A nanobody against an NTR domain-containing protein

The target is an NTR domain-containing protein, possibly just one domain of it, from the zebra mussel Dreissena polymorpha.

Target sequence: MNIANVLLALSAGFFWYGEACRCGIVEERDRYCRAEWAMIGNVVSSTVVGNERIYTVIVRLSLKGNTGYAPVQVYTPTEGSVCGVTLDVNKNYLLAGSYLEKRLHLGLCSIAREMTRKEVYIYSPPYC

Starting nanobody: QVQLVESGGGLVQAGGSLRLSCAASGFTSNNLNWRWYRQAPGKEREWVAAIYSDNGSTYYADSVKGRFTISRDNAKNTVYLQMNSLKPEDTAVYYCNVEDDSDLDSDDGYWGQGTQVTVSA

This is the structural model for those sequences.
Amino acid sequence: MNIANVLLALSAGFFWYGEACRCGIVEERDRYCRAEWAMIGNVVSSTVVGNERIYTVIVRLSLKGNTGYAPVQVYTPTEGSVCGVTLDVNKNYLLAGSYLEKRLHLGLCSIAREMTRKEVYIYSPPYC
Amino acid sequence: QVQLVESGGGLVQAGGSLRLSCAASGFTSNNLNWRWYRQAPGKEREWVAAIYSDNGSTYYADSVKGRFTISRDNAKNTVYLQMNSLKPEDTAVYYCNVEDDSDLDSDDGYWGQGTQVTVSA
Repeated sequence: MNIANVLLALSAGFFWYGEACRCGIVEERDRYCRAEWAMIGNVVSSTVVGNERIYTVIVRLSLKGNTGYAPVQVYTPTEGSVCGVTLDVNKNYLLAGSYLEKRLHLGLCSIAREMTRKEVYIYSPPYC
Repeated sequence: QVQLVESGGGLVQAGGSLRLSCAASGFTSNNLNWRWYRQAPGKEREWVAAIYSDNGSTYYADSVKGRFTISRDNAKNTVYLQMNSLKPEDTAVYYCNVEDDSDLDSDDGYWGQGTQVTVSA
């Protein structure tokens, strides 16, 4: 493993452990390009099972990766455990995250941006 | 002024059927996204079904899939929820939610006041 890979790993770890759930990757383009999946979705419900929050999301537009077809389950840690993502029910979002145990997962450095109808209409994903 | 009126609730025995209606007034568009939610006493409001304006796509929560059918009548600006094979756990106040898909500047939906459904064992 080269020095650049080690420095990148340490930077990610530093932000997770040393700051109040702040991602060091600031630009949305960079977060999008790192994500394994992305969608525009309408969040219709939320439930908590153990230490996970599970959102039911209707996929309005699949942008990247395998998001499935609506409705799907999107997982995040609860707010009180490990920097989970909070979404409002009955809202549209740009969502982008990783797979964890083959599930759609939102965590630190994920994208979870509420979108108006106008923003959804004009949205164009970045090139990577 | 926009108004949503739910109707069709009532008392029914398990295994029975009800049809809920949600009539909307004050909208000038047929591009409405409709959703049904329900709330049982002491529980959070949960999503039940949706019908979207794009091509009439319908979606259902797992707990009701195969038993409930959402449909709409655009001429009457009304959405329906046909509820078959009802179970006691379907007991709740059912709420209609409407979003105008053609209004690019609005995120907010409108909510009705709800209709009670009670399913006895």

Numbering is sequential along each chain, with no antibody numbering scheme. The target's site includes strand residues Asn42, Val44, Thr56, Ile58, Arg60 and Asn90, loop residues Ala70, Pro71, Val89 and Thr116, and helix residues Arg117, Lys118 and Tyr121. The starting binder sets framework and CDR2 aromatics against the strands, while its acidic CDR3 reaches the helix.

Every structure here is computed, and binding outcomes are judged from those predicted interfaces rather than measured. Each trial mutates the incumbent, the best design so far.

Does a variant with Y52H in CDR2 and D107H in CDR3 gain or lose affinity? It is predicted to lose a great deal. The binder's Tyr52 hydrogen-bonds to target Asn42 and lies against Ile58 and Arg60, while its Asp107 rests on target Thr116. The variant has no reliable placement on the target. Histidine is shorter than tyrosine and lacks aspartate's negative charge, so either mutation could be responsible.

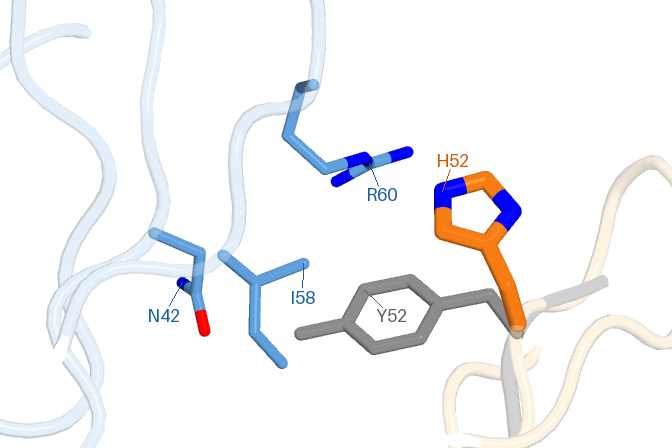
Y52H laid onto the incumbent's pose beside target Asn42, Ile58 and Arg60, with the old side chain gray, the new one orange and target residues blue. Dashes in these pictures mark polar contacts in a single prediction; the discussion ignores those that don't recur across predictions.

Will D54E let the binder engage the target more strongly? No, about as strongly, by prediction. Neither aspartate nor glutamate at this CDR2 position keeps up a contact with the target, so lengthening the acid plausibly changes little. The starting design remains the incumbent.

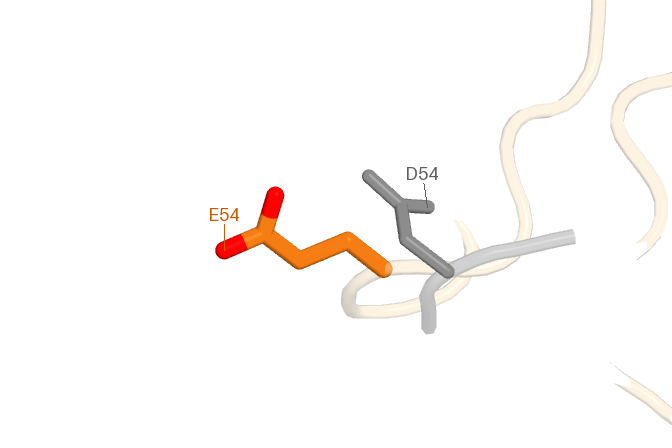
D54E, with no target residue close enough to be drawn.

Do Y59L and D103G together help or harm binding? They harm it badly in the prediction. The binder's Tyr59, in CDR2, covers target Ile58 and Ala70, and its Asp103, in CDR3, only grazes target Arg117. No dependable complex emerges. Leucine gives up the ring, and glycine removes a charge and may loosen the loop, but this trial cannot separate those effects.

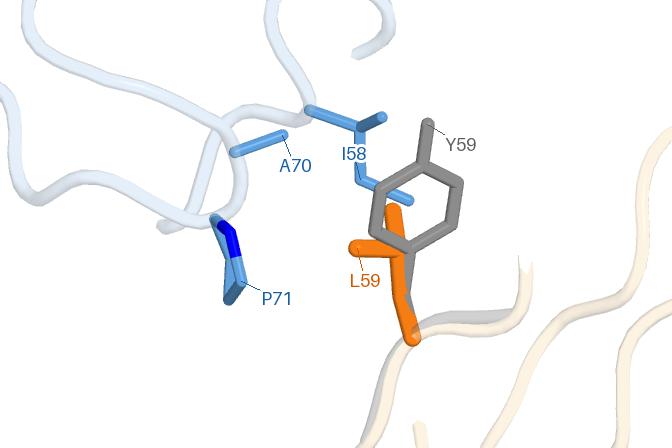
Y59L laid onto the incumbent's pose beside target Ile58, Ala70 and Pro71.

If A50P and D108Y were the only differences from the incumbent, would binding remain the same? No, it is expected to fall sharply. The binder's Ala50, in CDR2, brushes target Ile58, and its Asp108, in CDR3, forms a salt bridge with target Lys91. The variant's position is uncertain. Tyrosine cannot make that bridge, and proline may distort the binder's strand, so both are suspects.

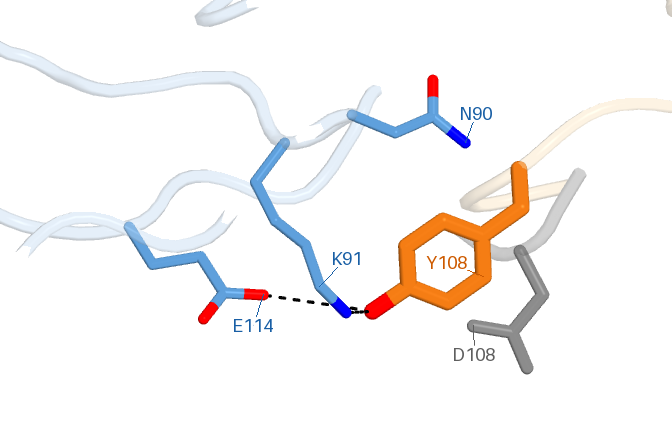
D108Y with target Asn90, Lys91 and Glu114.

Do E99Y and D101L make the binder stick better? No, they make predicted binding far worse. In the binder's CDR3, Glu99 lies against target Arg117 and Asp101 forms a salt bridge with it. Removing both acids probably leaves that arginine poorly compensated, though the variant yields no trustworthy structure in which to check.

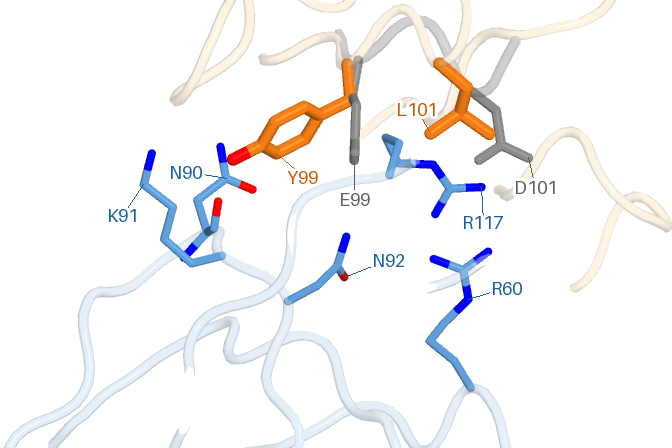
E99Y and D101L laid onto the incumbent's pose near target Arg60, Asn90, Lys91, Asn92 and Arg117.

Does a variant with Y59L and E99D hold on more tightly? Seemingly yes, by prediction, and it becomes the incumbent. The binder's Leu59 keeps the contacts with target Ile58 and Ala70 and adds Pro71, while the shorter Asp99 only skims target Arg117.

Elsewhere, binder Asp54 gains a salt bridge with target Arg60, Asp107 hydrogen-bonds to the backbone of target Arg117, and Asp108 trades its bridge with target Lys91 for a backbone hydrogen bond to Arg117. Neither mutation can take sole credit. Still, leucine is tolerated here, which casts suspicion on D103G in the earlier pair.

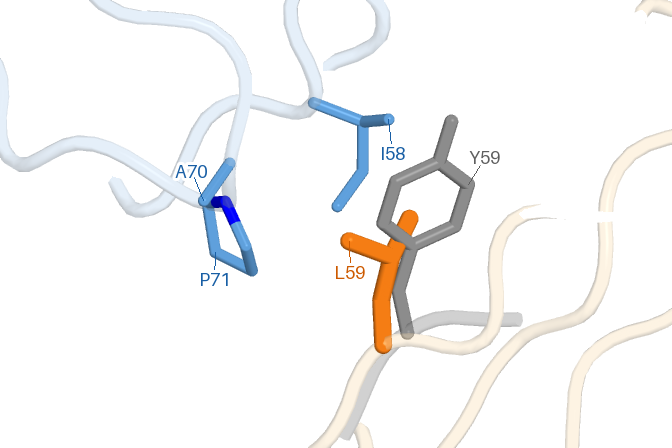
Y59L with target Ile58, Ala70 and Pro71.

With D101E and D107L, is affinity gained or lost? The prediction is a heavy loss. In this incumbent, binder Asp101 forms its salt bridge with target Arg60, while Asp107 rests on target Thr116 and bonds to the backbone of Arg117. The variant finds no settled position. Glutamate keeps the charge but shifts its reach, and leucine's side chain cannot hydrogen-bond, so either might upset CDR3.

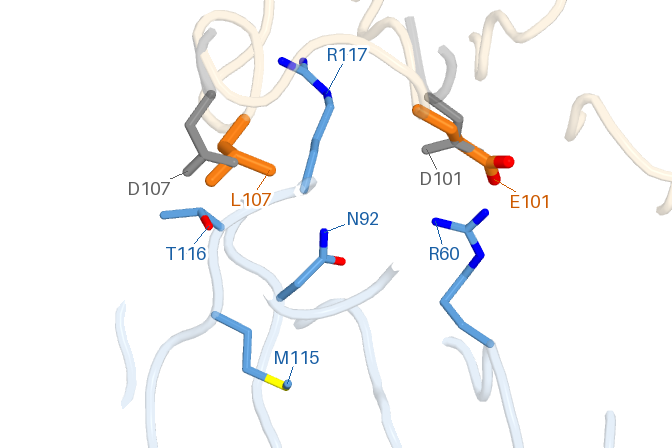
D107L and D101E laid onto the incumbent's pose near target Arg60, Asn92, Met115, Thr116 and Arg117.

Will D54I with L104G give stronger engagement? No, the modelled engagement is much weaker. Isoleucine cannot keep binder Asp54's bridge to target Arg60, and glycine removes the Leu104 side chain that CDR3 sets against target Arg117 and Tyr121. Losing that greasy contact with the helix could be costly, but the mutations come together and the variant cannot be placed reliably.

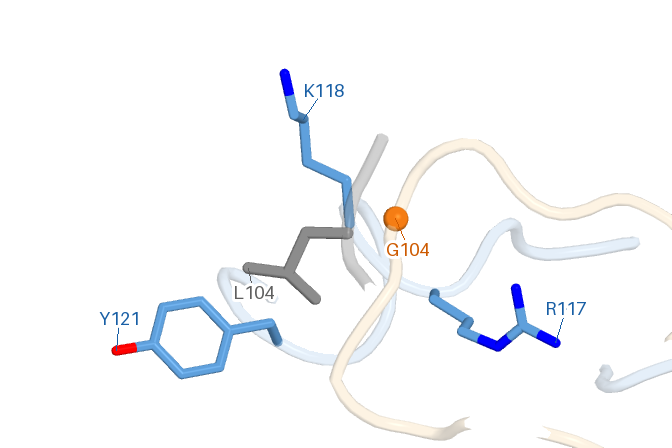
L104G laid onto the incumbent's pose beside target Arg117, Lys118 and Tyr121.

Do D100R and D107E help or harm? They are predicted to do great harm. The backbone of binder Asp100 hydrogen-bonds to target Arg117, and Asp107 holds target Thr116 and the Arg117 backbone. No convincing complex results. A new arginine may repel the target's own, and glutamate may be too long for the place aspartate fills.

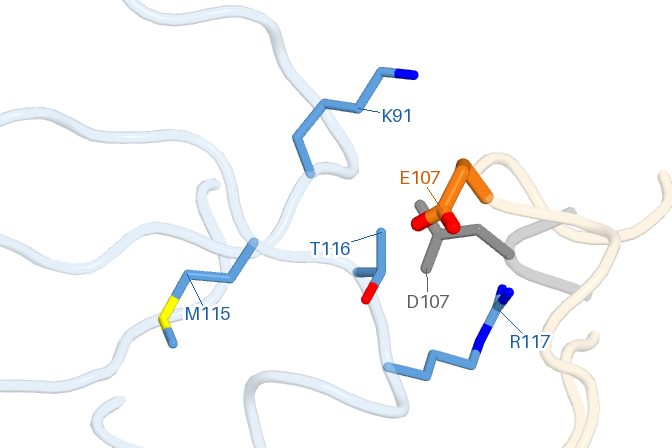
D107E with target Lys91, Met115, Thr116 and Arg117.

Would binding stay the same with D54P and L59Y? No, it is computed to increase, and this variant becomes the incumbent. The binder's restored Tyr59 meets target Ile58, Ala70 and Pro71, just as leucine does. Pro54 gives up the bridge to target Arg60 and has no lasting contact, and framework Trp47 loses touch with target Ile58.

The contacts do not explain the gain. Proline might steady the CDR2 turn, or tyrosine might cover the patch better. Either way, the bridge from position 54 appears dispensable.

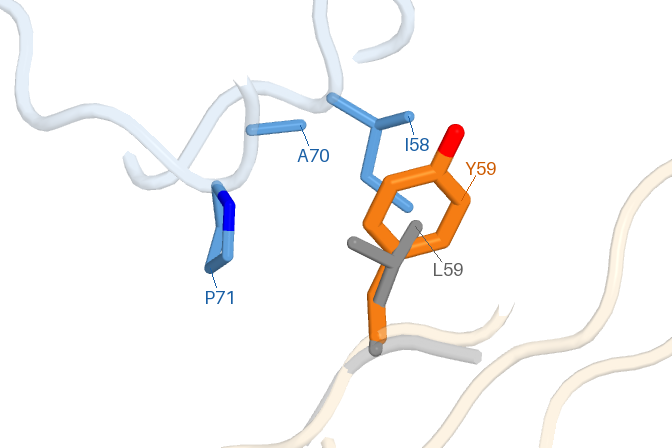
L59Y with target Ile58, Ala70 and Pro71.

Does Y52L make the binder stick better? No, predicted binding is far worse. The binder's Tyr52 hydrogen-bonds to target Asn42 and lies against Asn42, Ile58 and Arg60, whereas leucine keeps only Ile58. Binder Asp99, Asp101 and Asp107 all gain salt bridges with target Arg117, while Asp108 loses its backbone bond there.

Because this mutation stands alone, it suggests that tyrosine's ring and hydroxyl supply something that extra salt bridges cannot replace. The earlier histidine result fits that reading.

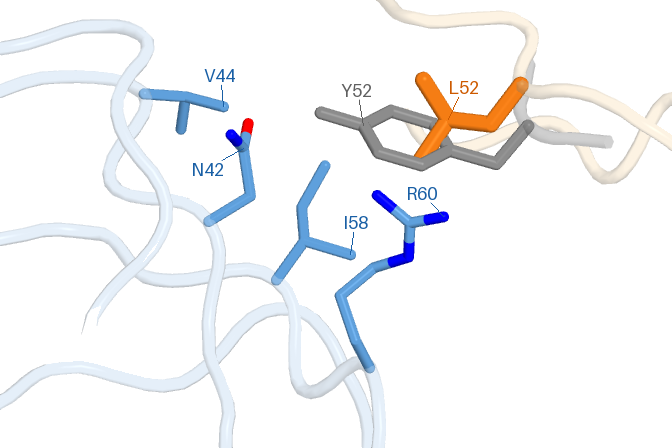
Y52L with target Asn42, Val44, Ile58 and Arg60.

Does a variant with Y59N and S106T hold on more tightly? Seemingly not; its predicted grip loosens greatly. Small, polar asparagine replaces the binder's ring over target Ile58, Ala70 and Pro71, a poor match for a nonpolar patch. Threonine adds a branch at CDR3's Ser106, whose backbone bonds to target Arg117. With no reliable placement, the blame stays undivided.

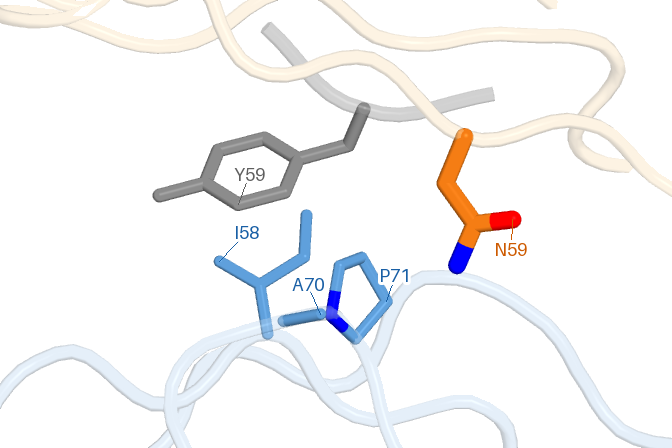
Y59N with target Ile58, Ala70 and Pro71.

Does the D107V variant gain or lose affinity? It loses a lot, by prediction. Valine replaces the binder aspartate that rests on target Thr116 and bonds to the Arg117 backbone, and the complex is no longer well defined. This time position 107 changes alone. Since histidine, leucine and glutamate also appear in losing pairs, the likely requirement is aspartate's short reach together with its carboxylate.

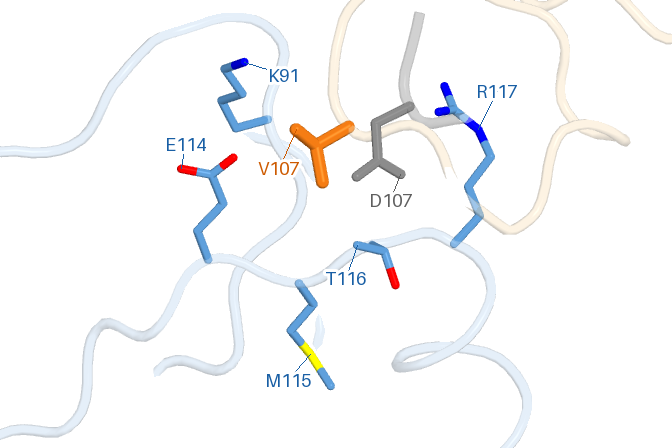
D107V with target Lys91, Glu114, Met115, Thr116 and Arg117.

Will Y59P with S106T let the binder engage more strongly? No, far less strongly in the model. Proline withdraws the binder's ring from target Ile58, Ala70 and Pro71 and may bend the strand, while threonine again alters the residue whose backbone bonds to target Arg117. The variant has no dependable position. Both losing pairs containing S106T also change Tyr59, so threonine's own effect is unknown.

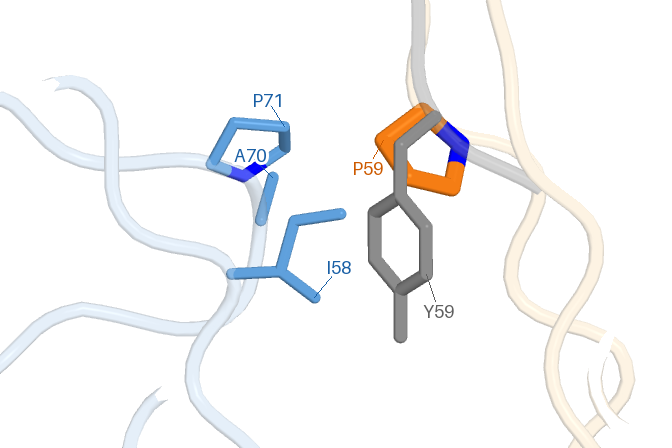
Y59P with target Ile58, Ala70 and Pro71.

Do Y59S and D101E help or harm binding? The computed harm is large. Serine is probably too small to cover target Ile58, Ala70 and Pro71 as binder Tyr59 does, and glutamate lengthens the binder acid that bridges to target Arg60. Again no credible complex forms, and again neither mutation is isolated.

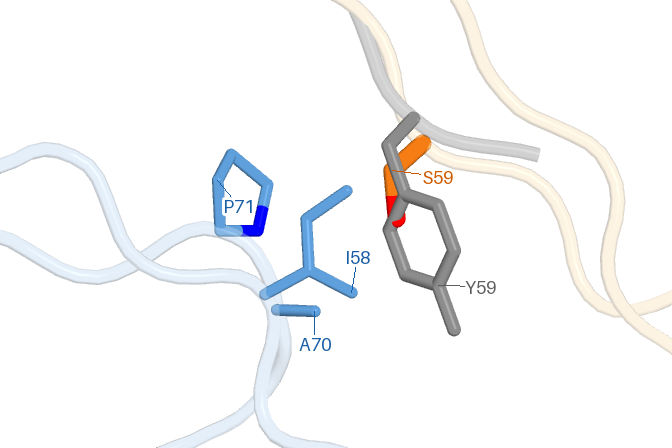
Y59S with target Ile58, Ala70 and Pro71.

If D101A and G109A were the only changes, would binding remain the same? No, it is predicted to decrease, though less drastically. Binder Ala101 loses the bridge to target Arg60 and merely brushes Arg117. Ala109, in CDR3, loses glycine's faint contact with that arginine. Binder Asp99 gains a bridge to target Arg117, but Arg35 in CDR1 loses its hydrogen bond to target Asn42, and Asp108 its backbone bond to Arg117. The missing acid is a plausible cause, although unproven.

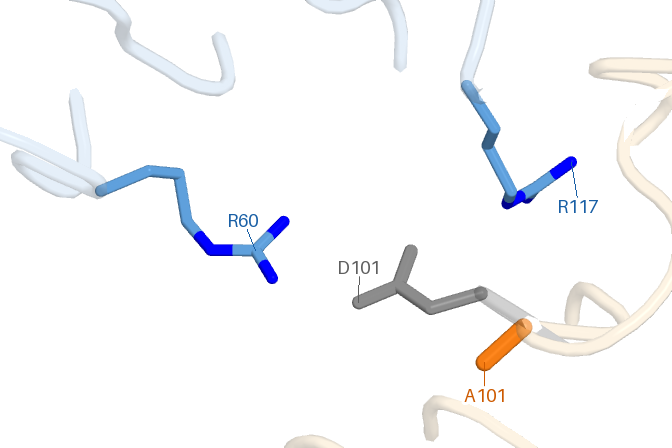
D101A with target Arg60 and Arg117.

Does G109V make the binder stick better? Yes, it improves predicted binding and becomes the incumbent. Where the binder's glycine grazes target Arg117, valine just reaches target Asn90. Binder Asp99 gains a salt bridge with Arg117, and Asp108 loses its backbone bond to it.

The gain belongs to this mutation, but the contacts hardly explain it, since the same exchange at Arg117 occurs in the losing alanine pair. Perhaps branched valine restrains the base of CDR3 while Asp101 remains available.

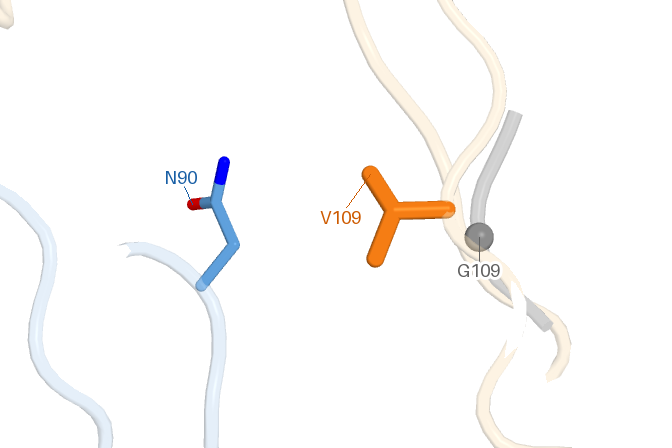
G109V with target Asn90.

That variant is the best design overall. It carries D54P, E99D and G109V, with position 59 back at tyrosine, and it is predicted to bind far better than the start, through a confidently modelled interface.

Final nanobody: QVQLVESGGGLVQAGGSLRLSCAASGFTSNNLNWRWYRQAPGKEREWVAAIYSPNGSTYYADSVKGRFTISRDNAKNTVYLQMNSLKPEDTAVYYCNVDDDSDLDSDDVYWGQGTQVTVSA

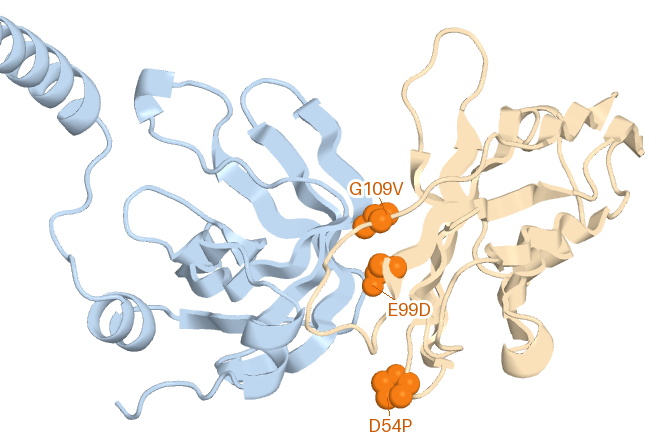
The whole final complex, with the target pale blue, the binder pale orange and side chains that differ from the start as orange spheres.

So what does this target want from a binder? Over the strands and neighboring loop, the predictions favor large, mostly aromatic side chains. Binder Tyr52 has the clearest support, bonding to target Asn42 and covering Ile58 and Arg60. Position 59 suits tyrosine or leucine against target Ile58, Ala70 and Pro71. Framework Tyr37 meets target Val44 and Asn90, and Trp47 meets Val44, Thr56 and Pro71, though neither is tested by mutation.

At the helix, the predictions favor an acidic CDR3 wrapped around target Arg117. Binder Asp99 and Asp101 form salt bridges with it, and the backbones of Asp100, Asp103 and Ser106 add hydrogen bonds. Asp107 holds target Thr116 and the Arg117 backbone, while Leu104 lies against Arg117, Lys118 and Tyr121. Valine at 109 and proline at 54 belong to the favored design despite little direct contact.

The predictions argue most directly against leucine at 52 and valine at 107. On the weaker evidence of paired mutations, they also discourage small residues or proline at 59, glycine at 103 or 104, arginine at 100, and any replacement of Asp101 or Asp107, even by glutamate.